# Minibinder variants against a rhodanese domain-containing protein

The target is a rhodanese domain-containing protein from Alphaproteobacteria.

Target sequence: MRKALVLLVPLLIATTPALAQTEAPVRLQQNPQIDYATFSALVRDLGPVREARRLGWTAFAKAAARDNAILLDARSADAFAKGHLKGAINLPFTDFTAESLQAVLGNDPDRPIYIYCNNNFSDHRPPVPLKSAPLALNIPTFINLHGYGYRNIWELADVIDSAAPDVVWETSAP

Starting binder sequence: MTILEQYYDIMGMTESQRQRFLAAYQRFEREFAARLEAAGKTEMDYDDAVVFSREFIQLVNKFLEEVDLPEERAQ

The predicted pose of the binder on its target:
């Protein structure tokens, strides 16, 4: 059962023998530290993976409240301070490195991580203003967490109201 | 931790709930496999995997809603 799902997520890249290329003049240095082709493949390969990890609010809130769970808020520190879900830990997306993620999430790739963003809220105003749907922060957050080796990642599927009675909204006091 | 164990863990399932979920999952998997066979396929392609994942998580979310009902937690 697990094997059938796993077999379809990773696609084998068929390679053909490539002609060796030597001494080609290069006007612009290739930067091997930036890899668009692998990012594009990752986005596609994670489609089914992400779809199987979308939780409705009730399930999400229950699971995220368990002792070993991490509720990760990748919004800016300013937005987080102005309002966030109770129990959320802030690590802004722009601060993601292997080192910063390890410091917040630890070393266990199976530790459950729960993510949400602005577009999970019907508020549509600060601190959760609506972002364009293809640019919603959960997208790059999920992809980055997976790319850094985390495997137990769960995404809030629902649009919720921060003022709803079953939503515990917090601010960070200076 | 196996993939199924991750789903059990996030739901906080009792053993009885795990058995019910496993039975529902096994039926879902057999029905999906039958759809693939009817289409002449021996394995899922990418689009099949997306459909499988979307249908599976709907089953998970429905199951989680049932587990959280107060009557299901009676003493």
């Amino acid at each position: 059962m697990r094997k059938a799902l796993v077999l379809l997520v990773p696609l084998l890249i068929a390679t053909t023998p490539a002609l060796a290329q030597t001494e080609a003049p290069v006007r612009l240095q290739q930067n091997p530290q930036i890899d668009y082709a692998t990012f594009s493949a990752l986005v596609r390969d994670l489609g089914p993976v992400r779809e199987a990890r979308r939780l409705g609010w009730t399930a999400f809130a229950k699971a995220a409240a368990r002792d070993n769970a991490i509720l990760l808020d990748a919004r800016s520190a300013d937005a987080f301070a102005k309002g966030h879900l109770k129990g959320a830990i802030n690590l802004p997306f722009t601060d993601f490195t292997a080192e910063s993620l390890q410091a917040v999430l630890g070393n266990d790739p199976d530790r459950p991580i729960y993510i949400y963003c602005n577009n999970n809220f019907s508020d549509h105003r600060p601190p959760v203003p609506l972002k364009s749907a293809p640019l919603a922060l959960n997208i790059p957050t999920f992809i980055n967490l997976h790319g850094y080796g985390y495997r137990n990642i769960w995404e809030l599927a629902d649009v919720i109201d921060s003022a709803a009675p079953d939503v515990v909204w917090e601010t960070s006091a200076p | 931790m196996t993939i199924l164990e991750q789903y059990y863990d996030i739901m906080g399932m009792t053993e009885s709930q795990r058995q019910r979920f496993l039975a529902a999952y096994q039926r879902f998997e057999r029905e999906f496999a039958a759809r693939l066979e009817a289409a002449g396929k021996t394995e899922m392609d990418y689009d099949d995997a997306v459909v499988f994942s979307r249908e599976f998580i709907q089953l998970v979310n429905k199951f989680l809603e049932e587990v959280d009902l107060p009557e299901e937690r009676a003493q």

All structures and outcomes here are computed predictions, and none has been checked by experiment.

## Helix 3 along target residues 44–56

Is the effect of N61M on affinity positive, negative or null? Binder N61, in helix 3, hydrogen-bonds to the backbone of target R54 and G56 and rests against L55. The predicted effect is strongly negative compared with the starting design, which remains the running best. The variant cannot be placed reliably on the target, probably because methionine lacks the amide that makes those bonds.

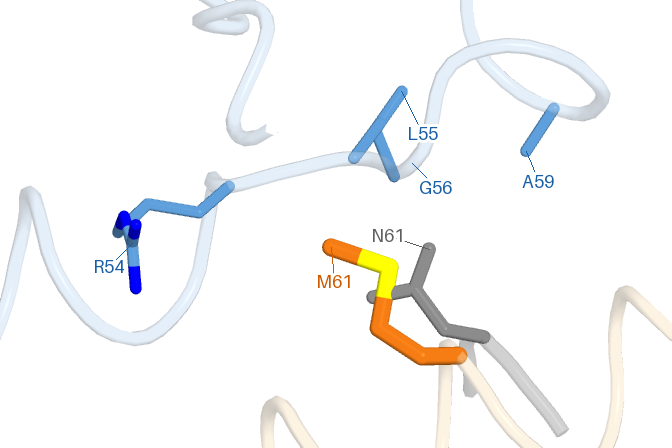
N61M overlaid on the earlier pose, with the old side chain gray, the new one orange, and target R54, L55, G56 and A59 blue. These views use one predicted model apiece and draw its polar contacts as dashes; the description keeps to bonds found in a majority of the models.

Does R54A deserve priority when choosing binders to make? The binder's own R54 lies against target E51 and forms a salt bridge with it. No, predicted binding falls sharply. No dependable complex emerges, plausibly because alanine offers neither the charge nor the reach to engage the glutamate.

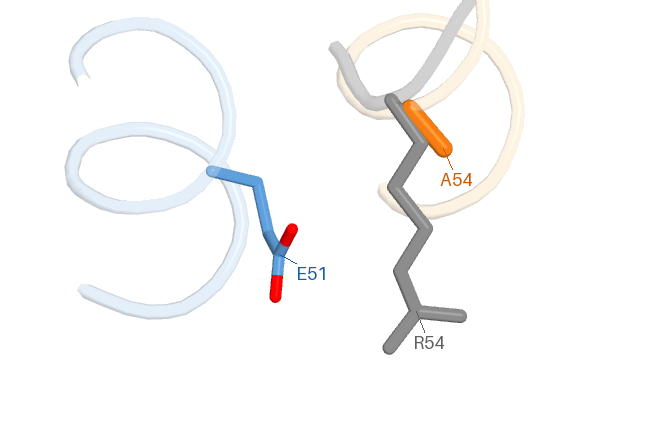
Binder R54A overlaid on the earlier pose, beside target E51.

Is Y46Q harmful or helpful to the complex? Binder Y46 hydrogen-bonds to the backbone of target R44 and leans on R44 and P48. It is predicted to be very harmful, leaving the binder's position uncertain. Glutamine can form hydrogen bonds, but it probably cannot replace the ring's broad surface or reach as far as the hydroxyl.

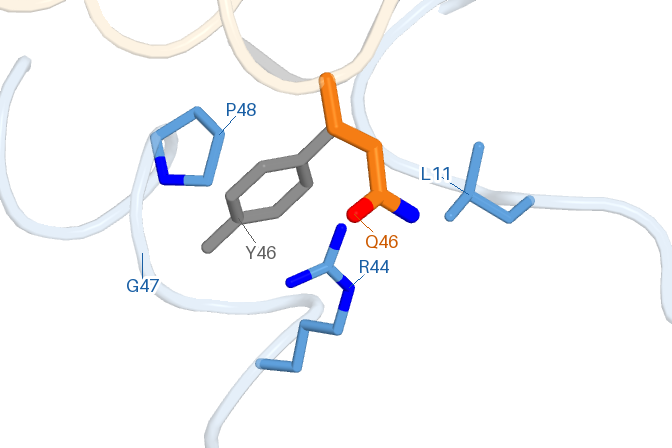
Y46Q overlaid on the earlier pose, near target R44, G47 and P48.

## Helix 1 and the outer turns of helix 3

Could D9Y boost binding? Binder D9, in helix 1, only grazes target R66 and P112. No, predicted binding is much weaker, and no convincing arrangement appears. Such light contacts do not explain the size of the loss, though the negative charge near target R66 may matter, or the ring may not fit.

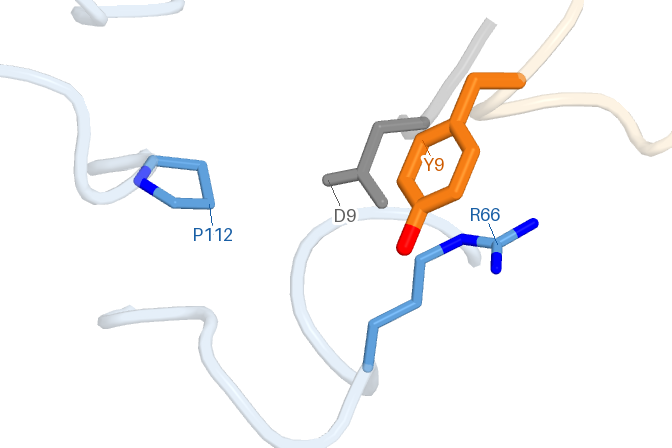
D9Y beside target R66 and P112.

Is the Y46D variant a better binder than the running best? It replaces the tyrosine that covers target R44 and P48 and bonds to the R44 backbone. No, it is predicted to be a far poorer binder, with no trustworthy placement. As with glutamine, the likely cause is the loss of the ring and its well-placed hydroxyl.

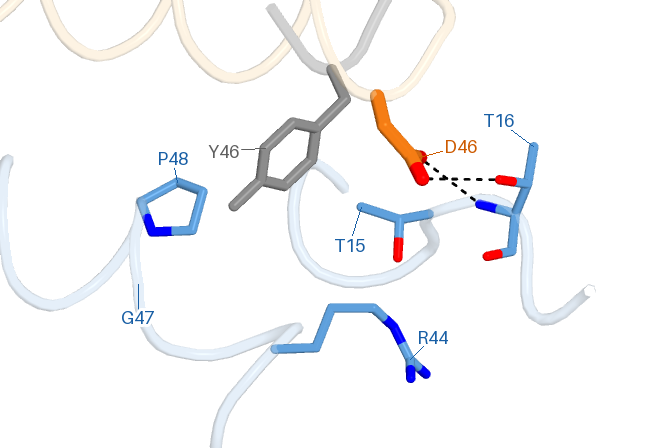
Y46D with target R44, G47 and P48.

Does Y7V raise affinity, lower it or leave it alone? Binder Y7, in helix 1, hydrogen-bonds to the backbone of target A52 and sits against W154. Predicted affinity rises greatly, and this variant becomes the running best. V7 only brushes target W154, while binder M11 gains contact with target K62 and A63. Removing the bulky ring may let helix 1 settle more favorably, outweighing the lost hydrogen bond.

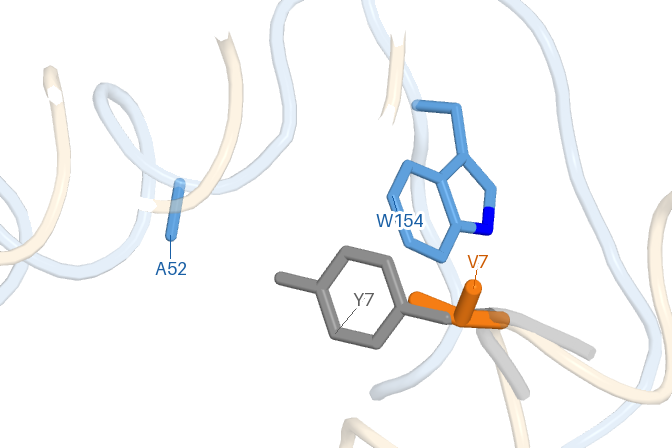
Y7V beside target A52 and W154.

Should L64V be a priority? Binder L64, toward the end of helix 3, rests on target A59. Yes, predicted binding improves, and L64V joins Y7V in the running best. V64 still meets A59, but contacts shift around helix 1. Binder I3 now touches target W154, binder I10 reaches target A63, and the backbone of binder D9 hydrogen-bonds to target R66. Meanwhile, binder M1 loses its backbone bond to target D110, and binder M11 leaves target K62. The shorter side chain may allow the whole binder to reseat.

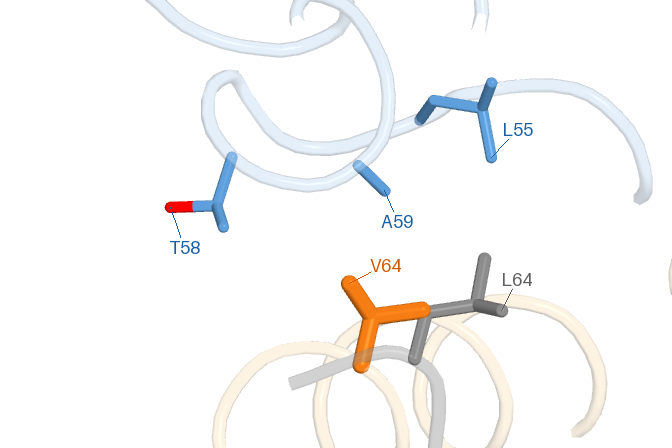
L64V near target L55, T58 and A59.

Does I10E help or harm the complex? Binder I10 nestles among target A63, P112, Y114 and W154. It harms the modelled complex. E10 keeps the P112 contact and hydrogen-bonds to target Y114 and N152, but gives up the other packing. Binder M11 gains target L55, while binder M1 leaves target D110. The new bonds probably do not repay the cost of placing a charge in a largely nonpolar patch.

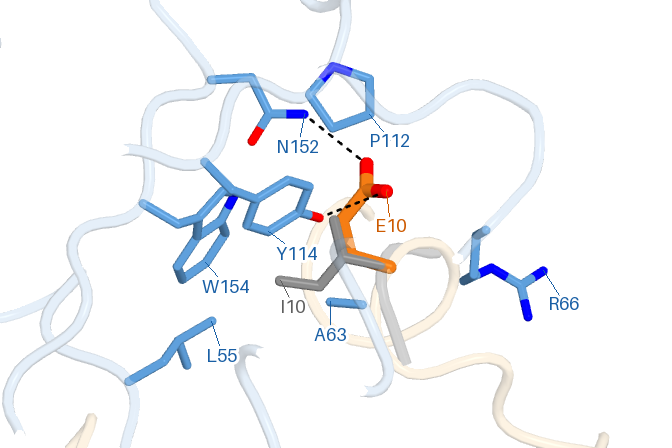
I10E among target A63, P112, Y114, N152 and W154.

## The binding face of helix 3

Could R54D strengthen binding? Binder R54 still lies along target E51, paired with its charge. No, binding is expected to weaken severely, and the variant finds no reliable position. Aspartate may repel E51, but since alanine also fares badly, losing the arginine is probably damaging enough.

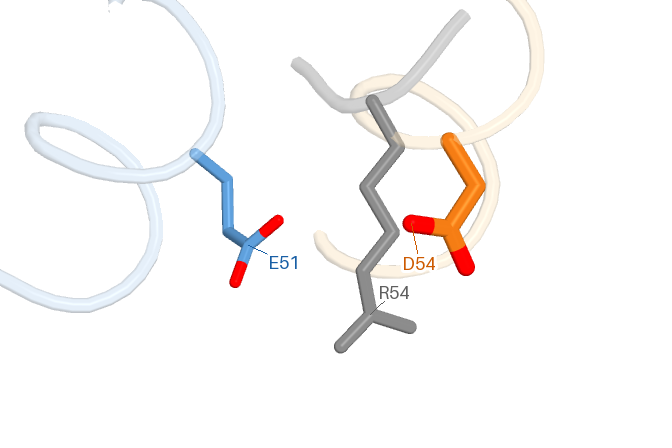
Binder R54D overlaid on the earlier pose, beside target E51.

Does S53T make a better binder than the running best? Binder S53 hydrogen-bonds to the backbone of target P48 and fits against P48, E51 and A52. No, it is predicted to bind far more poorly, and its placement is unresolved. Threonine retains a hydroxyl, so the added methyl group is the likely problem, crowding the site or turning the hydroxyl away.

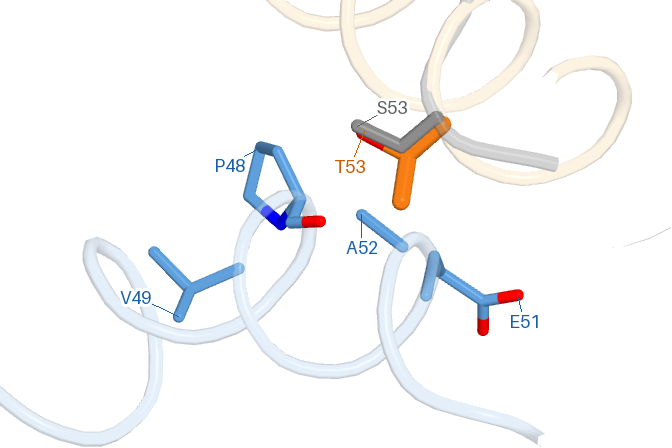
S53T overlaid on the earlier pose, near target P48, V49, E51 and A52.

Is the effect of A49Y positive, negative or null? Binder A49 touches target P48. The predicted effect on affinity is roughly null, so the running best keeps alanine. Tyrosine meets the same proline and gains no other partner, suggesting that its extra bulk goes largely unused.

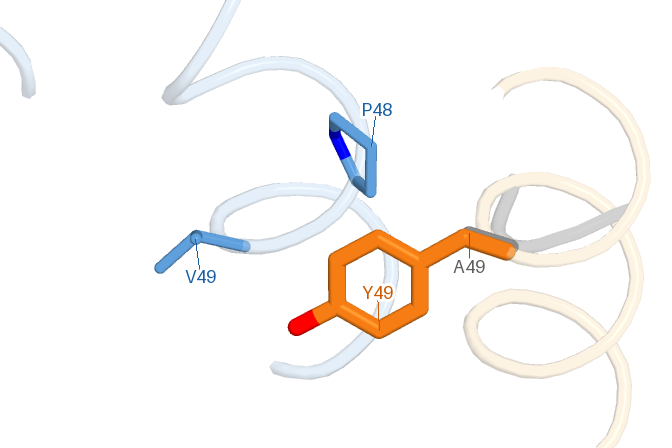
A49Y beside target P48 and V49.

Is N61Y worth prioritizing? It replaces the binder asparagine that bonds to the backbone of target R54 and G56 and touches L55. No, predicted binding drops steeply, and no credible complex results. Tyrosine and methionine are both larger than asparagine and lack its amide, which suggests that this target loop needs a compact hydrogen-bonding partner.

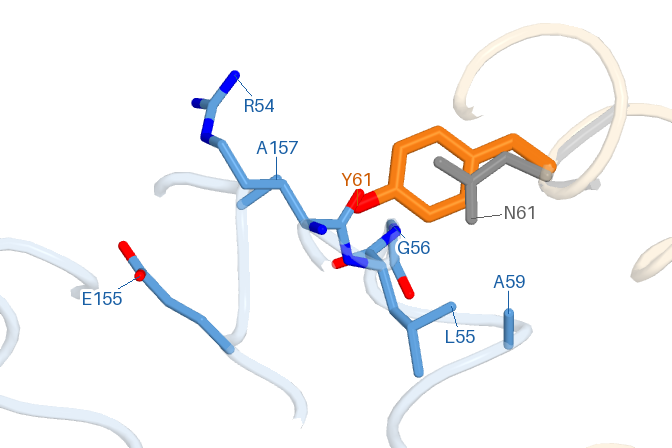
N61Y overlaid on the earlier pose, near target R54, L55, G56 and A59.

Is I57M helpful or harmful? Binder I57 lies against target A52, R53 and R54. It is predicted to be harmful. Methionine keeps those partners and adds target L55 and W154. Binder I10 also reaches L55, while binder M1 loses contact with target D110. Touching more residues need not mean fitting better, and flexible methionine may cost more to hold in place than branched isoleucine.

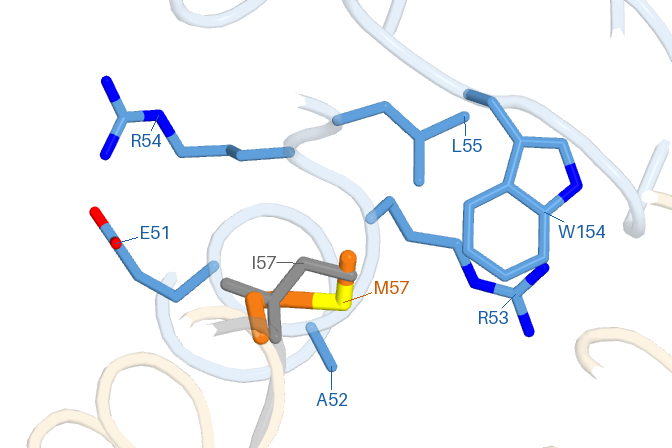
I57M among target A52, R53, R54, L55 and W154.

Could D68V boost binding? Binder D68 forms a salt bridge with target K62 in the starting design, but has no consistent partner in the running best. Yes, predicted binding rises, and the mutation is carried forward. V68 rests against target K62, binder M1 regains its backbone bond to target D110, and binder Q6 hydrogen-bonds to the backbone of target R151. Valine probably suits the hydrocarbon stem of the lysine, though the distant bonds may also contribute.

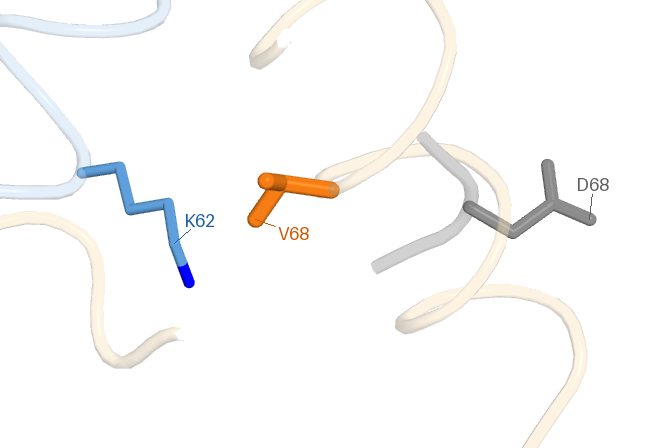
D68V beside target K62, with the old binder overlaid on the new pose.

Is the A49Q variant a better binder than the running best? Binder A49 still has target P48 as its only partner. No, the two are predicted to be on par, and alanine stays. Like tyrosine, glutamine simply keeps that contact, which suggests a position with room to spare.

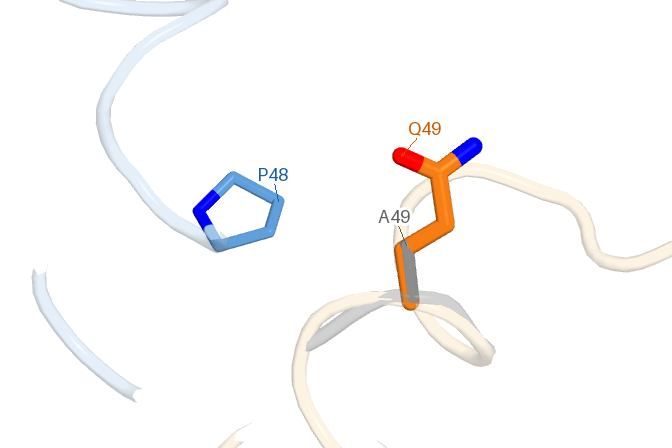
A49Q beside target P48.

## The whole interface

The best design overall carries Y7V+L64V+D68V. Its interface is modelled with confidence, and it is predicted to bind far better than the start.

Final binder sequence: MTILEQVYDIMGMTESQRQRFLAAYQRFEREFAARLEAAGKTEMDYDDAVVFSREFIQLVNKFVEEVVLPEERAQ

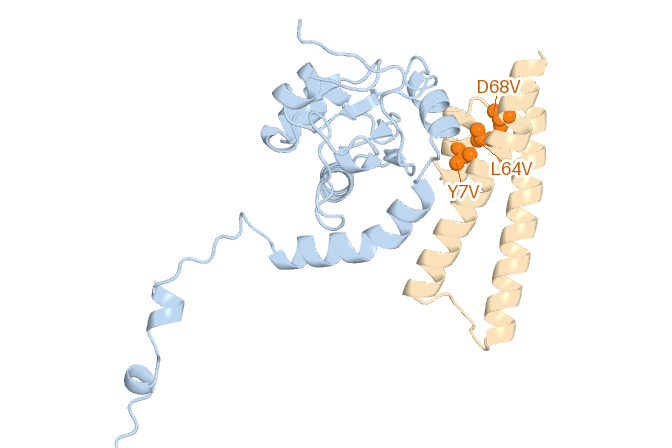
The final complex, with the target pale blue, the binder pale orange, and the side chains changed by Y7V+L64V+D68V as orange spheres.

The predictions favor a binder whose helix 3 closely matches target residues 44–56, including their backbone. That calls for tyrosine at binder position 46, a small serine at 53 and asparagine at 61, each making backbone hydrogen bonds to the target. Arginine at 54 pairs with target E51, and isoleucine is preferred to methionine at 57. On helix 1, position 10 is best kept nonpolar against target Y114 and W154.

Compact valines are favored at binder positions 7, 64 and 68, facing target W154, A59 and K62 respectively. Position 49 accepts tyrosine or glutamine without benefit. The predictions argue against removing the binder's ring at 46, positive charge at 54 or amide at 61, and against introducing a branch at 53, a negative charge at 10 or tyrosine at 9.